# Designing a minibinder for a co-chaperone DjlA N-terminal domain-containing protein

Target sequence: MKTIDWTRDELVAYILLFAAHSDFKEDNHERNVIISKVDMQTFQEIHDEFDSDNDYQGIQKIMLSLRQHGYDKDDVEILLADIKVLFFSDGEFNVNEQNMLRSLERLFKTL

Starting binder: SDDEEEFLEINLGAILIFIVKGRIDEKDLKKIKKILKKSVSKENHEIVEEIYQEALEFYKEVNQ

Computed backbone of the complex, before any changes:
């Protein structure tokens, strides 16, 4: 039986890291948003796991954990809002971030 | 059939993400379409074609 040993907060932190790393490492504004969801120790552990995963592994873990936690339509809306807050953390919502949000929304529609 | 549709929709989401991250190009999308058609029953080949067209349109938007 395949499971992911993440709390809901750890799952959200992982997703936010995944979204932020579309091009480059997360900046300080993005890091602060993620730390607001988990403590510093948890952030470091999740970041280490994220750094060791390729994109395919990341998507698989995200979807498995979302299903394990029973994310419904309302949960997904909140999650997408959290990602939007992340992208607006530096005051801009650029085209690359918009495209990443569109792609994640399309993926999460399968829940 | 519902399992195949879910499989195809998850793959579309992943493909769009890979397009944003610059992991795949238009030639890769054609290869992926062939693989997906082999992975599902013939009744769902129309869905594979729809997915391919959506991914191709998204690719063109991202890379314009």
């Amino acid at each position: 039986m395949k499971t992911i040993d993440w709390t809901r907060d750890e799952l959200v932190a992982y997703i936010l890291l995944f979204a932020a790393h579309s091009d480059f490492k997360e900046d300080n504004h993005e890091r602060n948003v993620i730390i607001s969801k988990v403590d510093m120790q948890t952030f470091q552990e999740i970041h280490d796991e994220f750094d060791s995963d390729n994109d395919y592994q990341g998507i698989q873990k995200i979807m498995l954990s979302l299903r394990q936690h029973g994310y419904d339509k309302d949960d997904v809306e909140i999650l997408l809002a959290d990602i939007k807050v992340l992208f607006f953390s530096d005051g801009e919502f650029n085209v690359n971030e918009q495209n990443m949000l569109r792609s994640l929304e399309r993926l999460f529609k399968t829940l | 059939s519902d399992d195949e549709e879910e499989f195809l929709e998850i793959n579309l989401g992943a493909i769009l993400i890979f397009i944003v991250k610059g992991r795949i190009d238009e030639k890769d999308l054609k290869k992926i379409k062939k693989i997906l058609k082999k992975s599902v029953s013939k009744e769902n080949h129309e869905i594979v074609e729809e997915i391919y067209q959506e991914a191709l349109e998204f690719y063109k938007e991202v890379n314009q």

Every structure and binding outcome described here is computed, not measured.

## Helix 1 and the target's Arg106 edge

Step 1. In the binder's first helix, Ile17 rests against target Phe18, Ile59, Ser103, Leu104 and Leu107. Binder Lys21 touches target Phe18, Ser22 and Met100, hydrogen-bonds to the His21 backbone and forms a salt bridge with Asp55. What happens to binding with p.Ile17Tyr and p.Lys21Gln?

Prediction: It likely falls sharply, and no reliable complex emerges. Tyrosine may crowd the hydrophobic patch, and glutamine lacks lysine's charge. The starting binder remains the parent sequence, the best so far, which changes only when edits are kept.

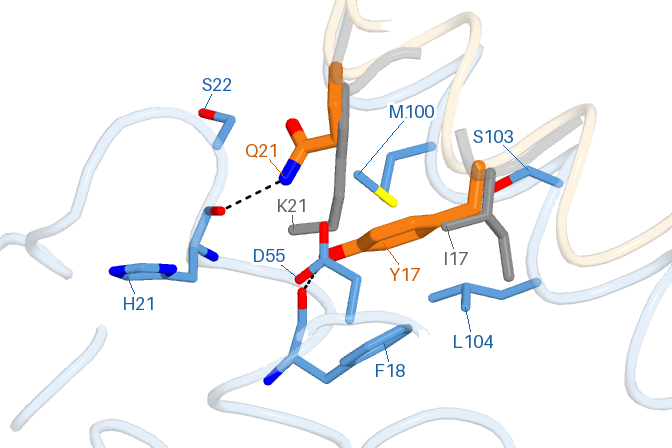
Edits p.Ile17Tyr and p.Lys21Gln near target Phe18, Asp55 and Met100, with old side chains gray, new ones orange and target residues blue. Here and below, any dashes link polar atoms that lie close in one sampled model; the text goes by what most predictions agree on, which may be fewer bonds.

Step 2. Binder Glu9 pairs with target Arg106, while Ile47 in helix 3 has no lasting target contact. Would p.Glu9Gln with p.Ile47Leu be expected to raise or lower binding?

Prediction: Raise it, most likely, and both edits are kept. Gln9 hydrogen-bonds to Arg106, Leu47 stays off the interface, and binder Ile17 gains target Met100. Position 9 apparently needs no charge, though either edit could explain the gain.

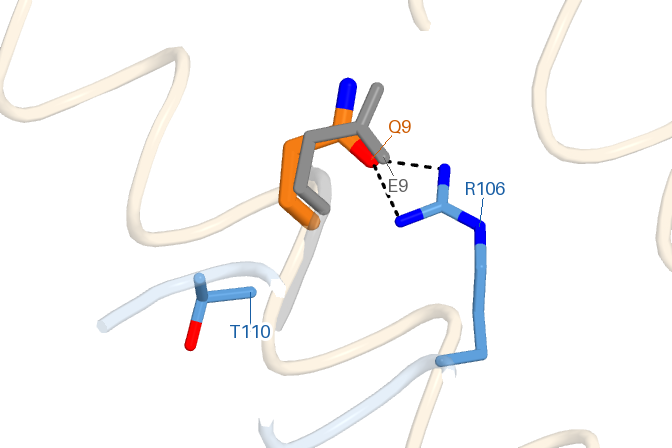
Edit p.Glu9Gln beside target Arg106 and Thr110.

Step 3. In helix 3, Gln53 makes no steady contact and Glu54 pairs with target Arg106. Could you tell me whether p.Gln53Lys with p.Glu54Asp improves affinity?

Prediction: No, modelled affinity drops steeply. Neither new residue holds onto the target. The lost salt bridge may matter, but the pair does not show that aspartate itself is unsuitable.

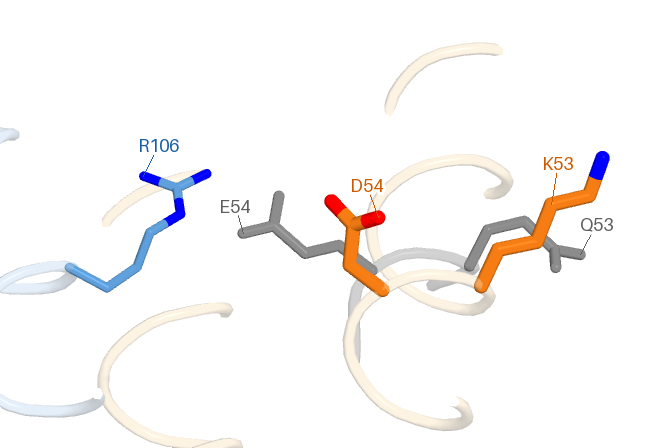
Edits p.Gln53Lys and p.Glu54Asp with target Arg106.

Step 4. Binder Gln9 hydrogen-bonds to target Arg106, and binder Phe18 lies against target Asp55, Tyr56 and Ile59. Do p.Gln9Asp and p.Phe18Val make a weaker binder?

Prediction: Yes, likely much weaker. Asp9 forms a salt bridge with Arg106, and Ile17 trades target Met100 for Leu107. Val18 loses contact, probably because it cannot reach as far as the ring.

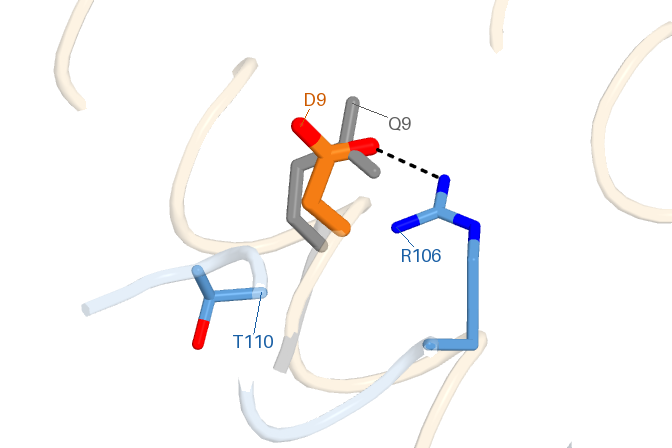
Edit p.Gln9Asp beside target Arg106 and Thr110.

Step 5. Binder Val20 touches target Asn99 and Met100, and Gln9 still bonds to Arg106. Up, down or flat: how do p.Gln9Val and p.Val20Thr affect binding?

Prediction: Down, by a wide computed margin. Thr20 keeps both neighbours, but its hydroxyl may suit Met100 poorly. Val9 touches target Thr110 and cannot make the hydrogen bond, while nearby contacts rearrange.

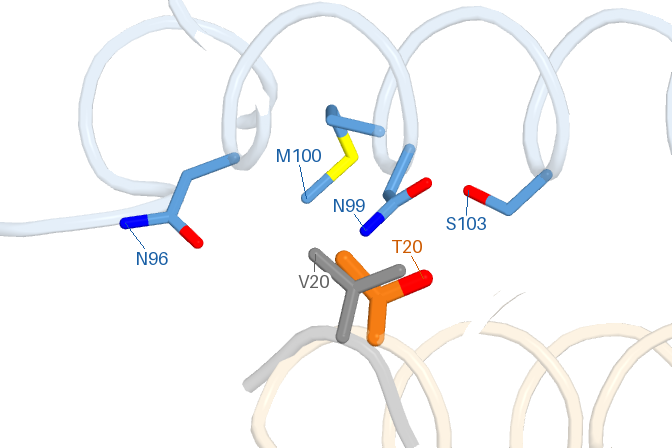
Edit p.Val20Thr among target Asn96, Asn99, Met100 and Ser103.

## The hydrophobic patch and its charged rim

Step 6. Binder Ile17 sits among target Phe18, Ile59, Met100, Ser103 and Leu104, while Phe58 in helix 3 covers target Asn99 and Arg102. What happens with p.Ile17Leu and p.Phe58Ser?

Prediction: Binding likely drops greatly, with no dependable placement of the binder. Leucine branches differently and serine removes a broad packing surface, so both sites may suffer.

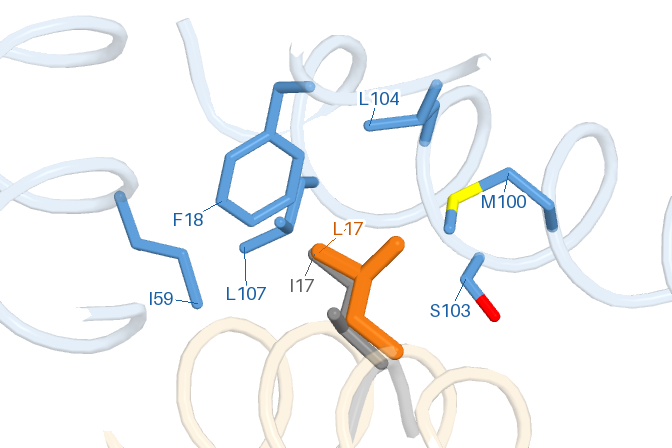
Edit p.Ile17Leu among target Phe18, Ile59, Met100 and Leu104.

Step 7. Binder Glu54 and Glu61 pair with target Arg106 and Arg102, respectively. Relative to the parent sequence, would p.Glu54Arg with p.Glu61Ile raise or lower binding?

Prediction: Lower it considerably, most likely. The arrangement becomes uncertain, plausibly because two acids disappear and a positive charge arrives opposite arginines.

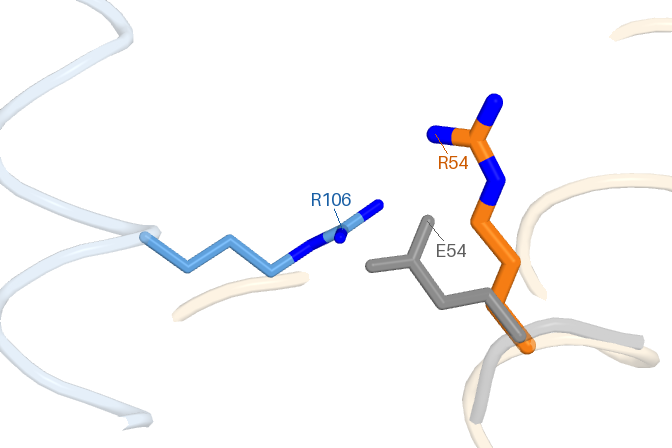
Edit p.Glu54Arg with target Arg106.

Step 8. Binder Ile17 occupies the hydrophobic patch, and Lys21 bonds to target Asp55 and the His21 backbone. Do p.Ile17Leu and p.Lys21Asn improve affinity?

Prediction: No, expected affinity is far lower, and the complex is poorly defined. Short, neutral asparagine probably cannot replace lysine's bonds, and leucine may add to the cost.

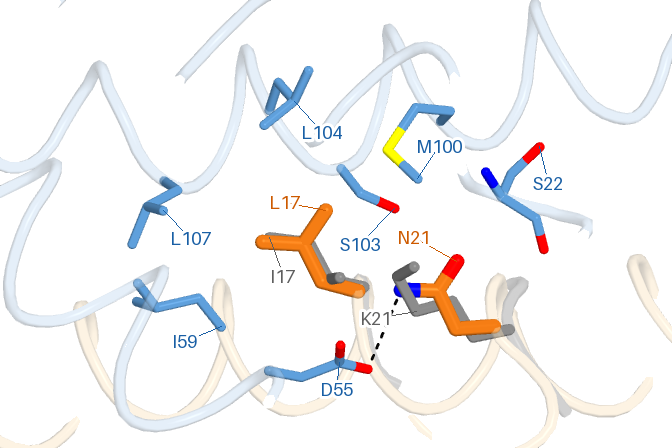
Edits p.Ile17Leu and p.Lys21Asn near target Asp55, Ile59 and Met100.

Step 9. Binder Gln9 and Glu54 both engage target Arg106. Do p.Gln9Arg and p.Glu54Lys weaken binding?

Prediction: Yes, heavily in the model. Arg9 lies against target Thr110, Lys54 finds no partner, and binder Leu12 loses Arg106. Two new positive charges probably repel that arginine.

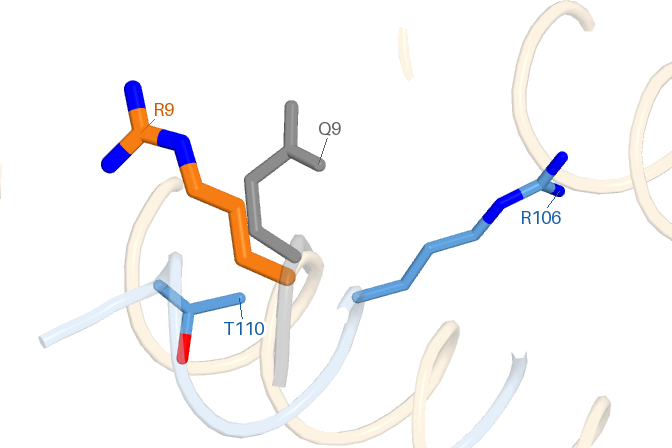
Edit p.Gln9Arg beside target Arg106 and Thr110.

Step 10. Binder Lys21 and the loop residue Arg23 both form salt bridges with target Asp55. Is binding up, down or flat with p.Lys21Phe and p.Arg23Met?

Prediction: Likely far down. Phe21 contacts target Phe18, Ser22, Asp55 and Met100, but Met23 only grazes Asp55. Nonpolar packing seems a poor substitute for charge around this acid.

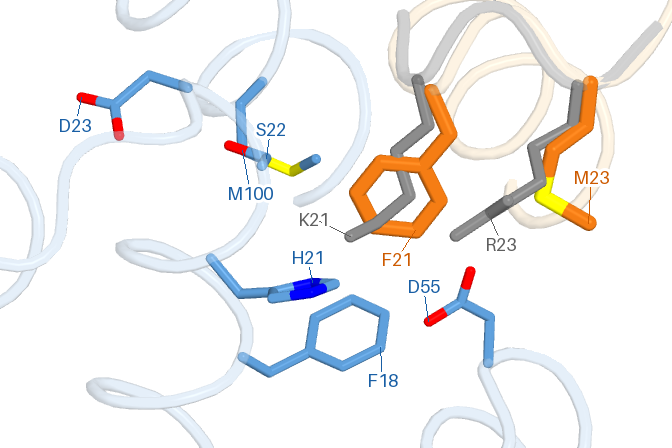
Edits p.Lys21Phe and p.Arg23Met near target Phe18, Asp55 and Met100.

Step 11. Binder Ile10 touches target Thr110, and Glu54 pairs with Arg106. What happens to binding with p.Ile10Arg and p.Glu54Ala?

Prediction: It likely declines sharply. Arg10 hydrogen-bonds to the Thr110 backbone but sits near target Arg67, which loses its salt bridge to binder Glu6. Ala54 makes no steady contact. The charge balance probably worsens at both sites.

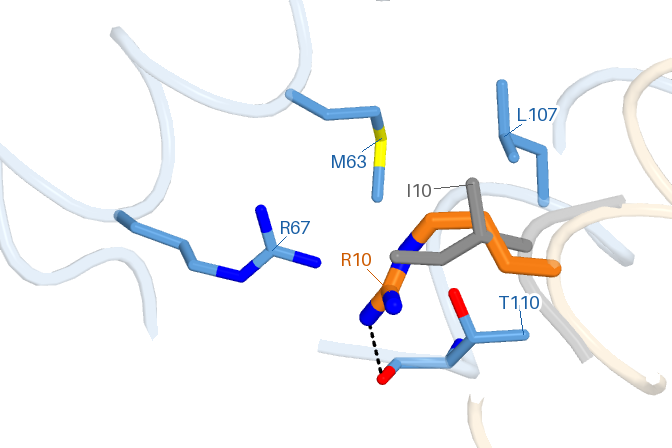
Edit p.Ile10Arg among target Met63, Arg67, Leu107 and Thr110.

## The end of helix 3 and the Asp55 site

Step 12. Binder Phe58 covers target Asn99 and Arg102, and Val62 also touches Asn99. Would p.Phe58Ala with p.Val62Lys raise or lower binding?

Prediction: Lower it greatly, most likely, leaving no trustworthy bound structure. Alanine strips away the ring, and lysine may be unwelcome near Arg102.

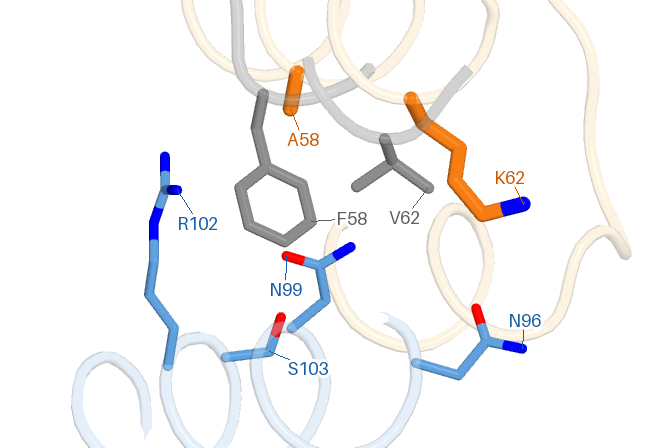
Edits p.Phe58Ala and p.Val62Lys near target Asn99 and Arg102.

Step 13. Binder Lys21 pairs with target Asp55, and Phe58 lies on Asn99 and Arg102. Can you say whether p.Lys21Phe with p.Phe58Thr improves affinity?

Prediction: No, computed affinity falls a long way. Phe21 packs as in step 10, while Thr58 touches Asn99 and hydrogen-bonds to Arg102. These contacts apparently cannot make up for the missing charge and ring.

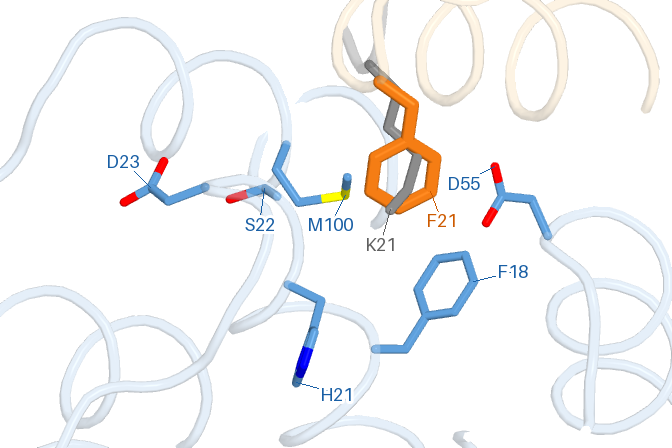
Edit p.Lys21Phe near target Phe18, His21, Asp55 and Met100.

Step 14. With binder Lys21 again on target Asp55 and Phe58 on Asn99 and Arg102, do p.Lys21Ile and p.Phe58Leu make a weaker binder?

Prediction: Yes, likely far weaker, with the docking unresolved. Hydrophobicity alone seems insufficient, since isoleucine has no charge and leucine no flat face.

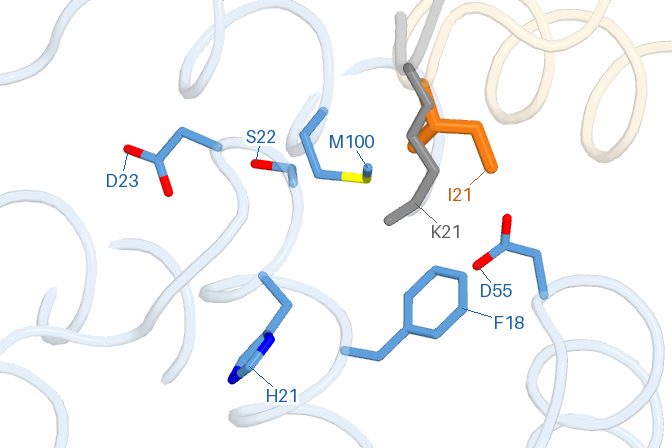
Edit p.Lys21Ile near target Phe18, His21, Asp55 and Met100.

## Along the face of helix 1

Step 15. Binder Ile17 fills the hydrophobic patch, and binder Phe18 meets target Asp55, Tyr56 and Ile59. Up, down or flat for p.Ile17Leu with p.Phe18Ile?

Prediction: Steeply down in the model. Leu17 keeps most of its neighbours, though not target Met100. Ile18 loses contact as valine did, again suggesting that reach matters.

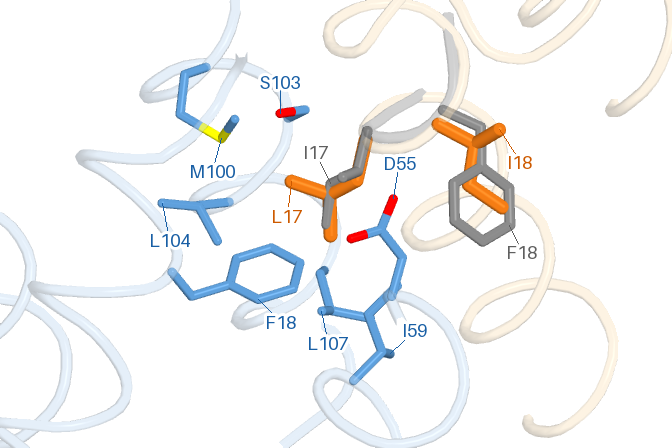
Edits p.Ile17Leu and p.Phe18Ile near target Phe18, Asp55, Ile59 and Met100.

Step 16. Binder Ile17 and Phe18 both touch target Ile59. What happens to binding with p.Ile17Lys and p.Phe18Tyr?

Prediction: It likely plunges, and no convincing complex forms. Burying lysine among nonpolar residues is probably costly, and tyrosine's own effect cannot be separated.

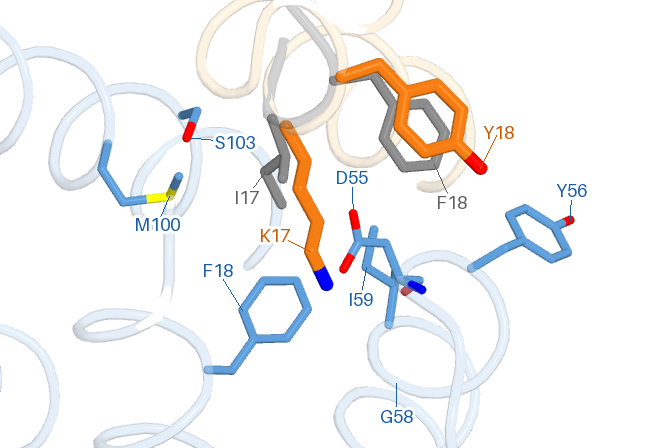
Edits p.Ile17Lys and p.Phe18Tyr, laid onto the parent's pose, near target Phe18, Asp55, Tyr56 and Ile59.

Step 17. Binder Leu12 rests on target Arg106, and Ala14 only brushes Ile59 and Leu107. Would p.Leu12Tyr with p.Ala14Ile raise or lower binding?

Prediction: Lower it, most likely. Tyr12 keeps Arg106 and Ile14 meets Ile59, but the salt bridges from binder Lys21 and Glu54 disappear. Extra bulk at position 14 may disturb the helix's seating.

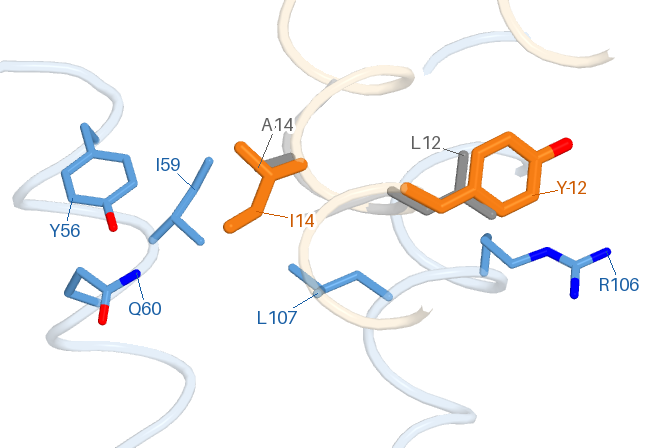
Edits p.Leu12Tyr and p.Ala14Ile near target Tyr56, Ile59, Arg106 and Leu107.

Step 18. Binder Leu12 touches target Arg106, and Glu54 forms a salt bridge with it. Do p.Leu12Tyr and p.Glu54Asp improve affinity?

Prediction: Yes, modelled affinity improves, and this variant becomes the parent sequence. Tyr12 spreads across target Arg106, Leu107 and Thr110, and Asp54 keeps the salt bridge. Binder Gln9 leaves Arg106 to touch target Met63 and hydrogen-bond with Arg67 and Thr110. Wider coverage may explain the gain. Each edit appeared in a losing pair (steps 3 and 17), so its partner seems to matter.

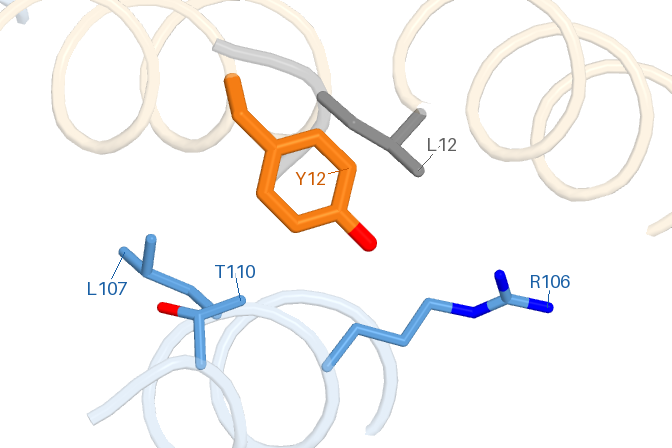
Edit p.Leu12Tyr beside target Arg106, Leu107 and Thr110.

Step 19. Binder Glu6 lies against target Arg67 and forms a salt bridge with it, while Leu16 touches Ser103. Do p.Glu6Asp and p.Leu16His weaken binding?

Prediction: Yes, likely by a great deal. Asp6 loses Arg67, perhaps through being shorter, and His16 touches Ser103 and Arg106. The binder shifts, and Gln9 loses its three new partners.

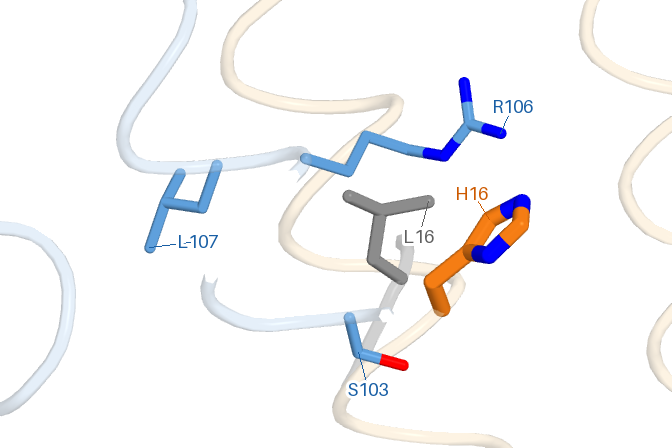
Edit p.Leu16His beside target Ser103, Arg106 and Leu107.

## The whole interface

The best design comes from step 18 and carries p.Glu9Gln, p.Leu12Tyr, p.Ile47Leu and p.Glu54Asp. It is predicted to bind better than the starting binder, with a confidently modelled interface.

Final binder: SDDEEEFLQINYGAILIFIVKGRIDEKDLKKIKKILKKSVSKENHELVEEIYQDALEFYKEVNQ

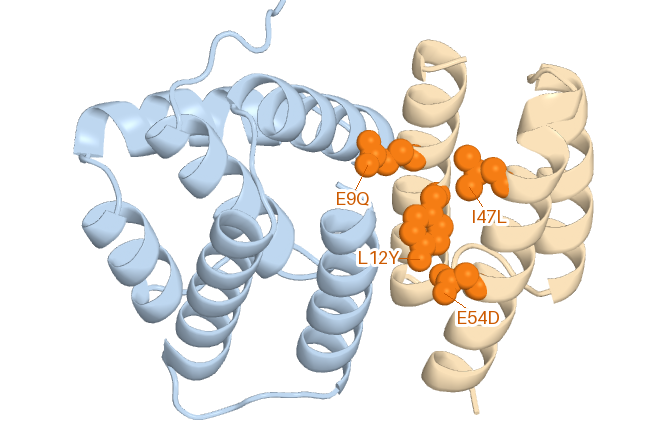
The final complex, with the target pale blue, the binder pale orange and side chains that differ from the start as orange spheres.

Because every step pairs two edits, preferences at single positions are inferences. At the centre, the predictions favor binder Ile17 against target Phe18, Ile59 and Met100, with nonpolar Leu16 and Val20 alongside and a small Ala14. Positive Lys21 and Arg23 suit target Asp55.

Around the target's arginines, they favor acids and rings. Binder Glu6 pairs with Arg67, while Asp54 and Glu61 both pair with Arg106 in the final model. Tyr12 and Phe58 supply broad packing there, and neutral Gln9 supplies hydrogen bonds. Binder Phe18 also seems worth keeping, since every variant replacing it fares worse, although it is not among the final model's steady contacts.

The predictions disfavor new positive charges near the target's arginines, loss of the charges facing Asp55, bulky or charged residues at binder position 17, and smaller side chains in place of binder Phe18 or Phe58.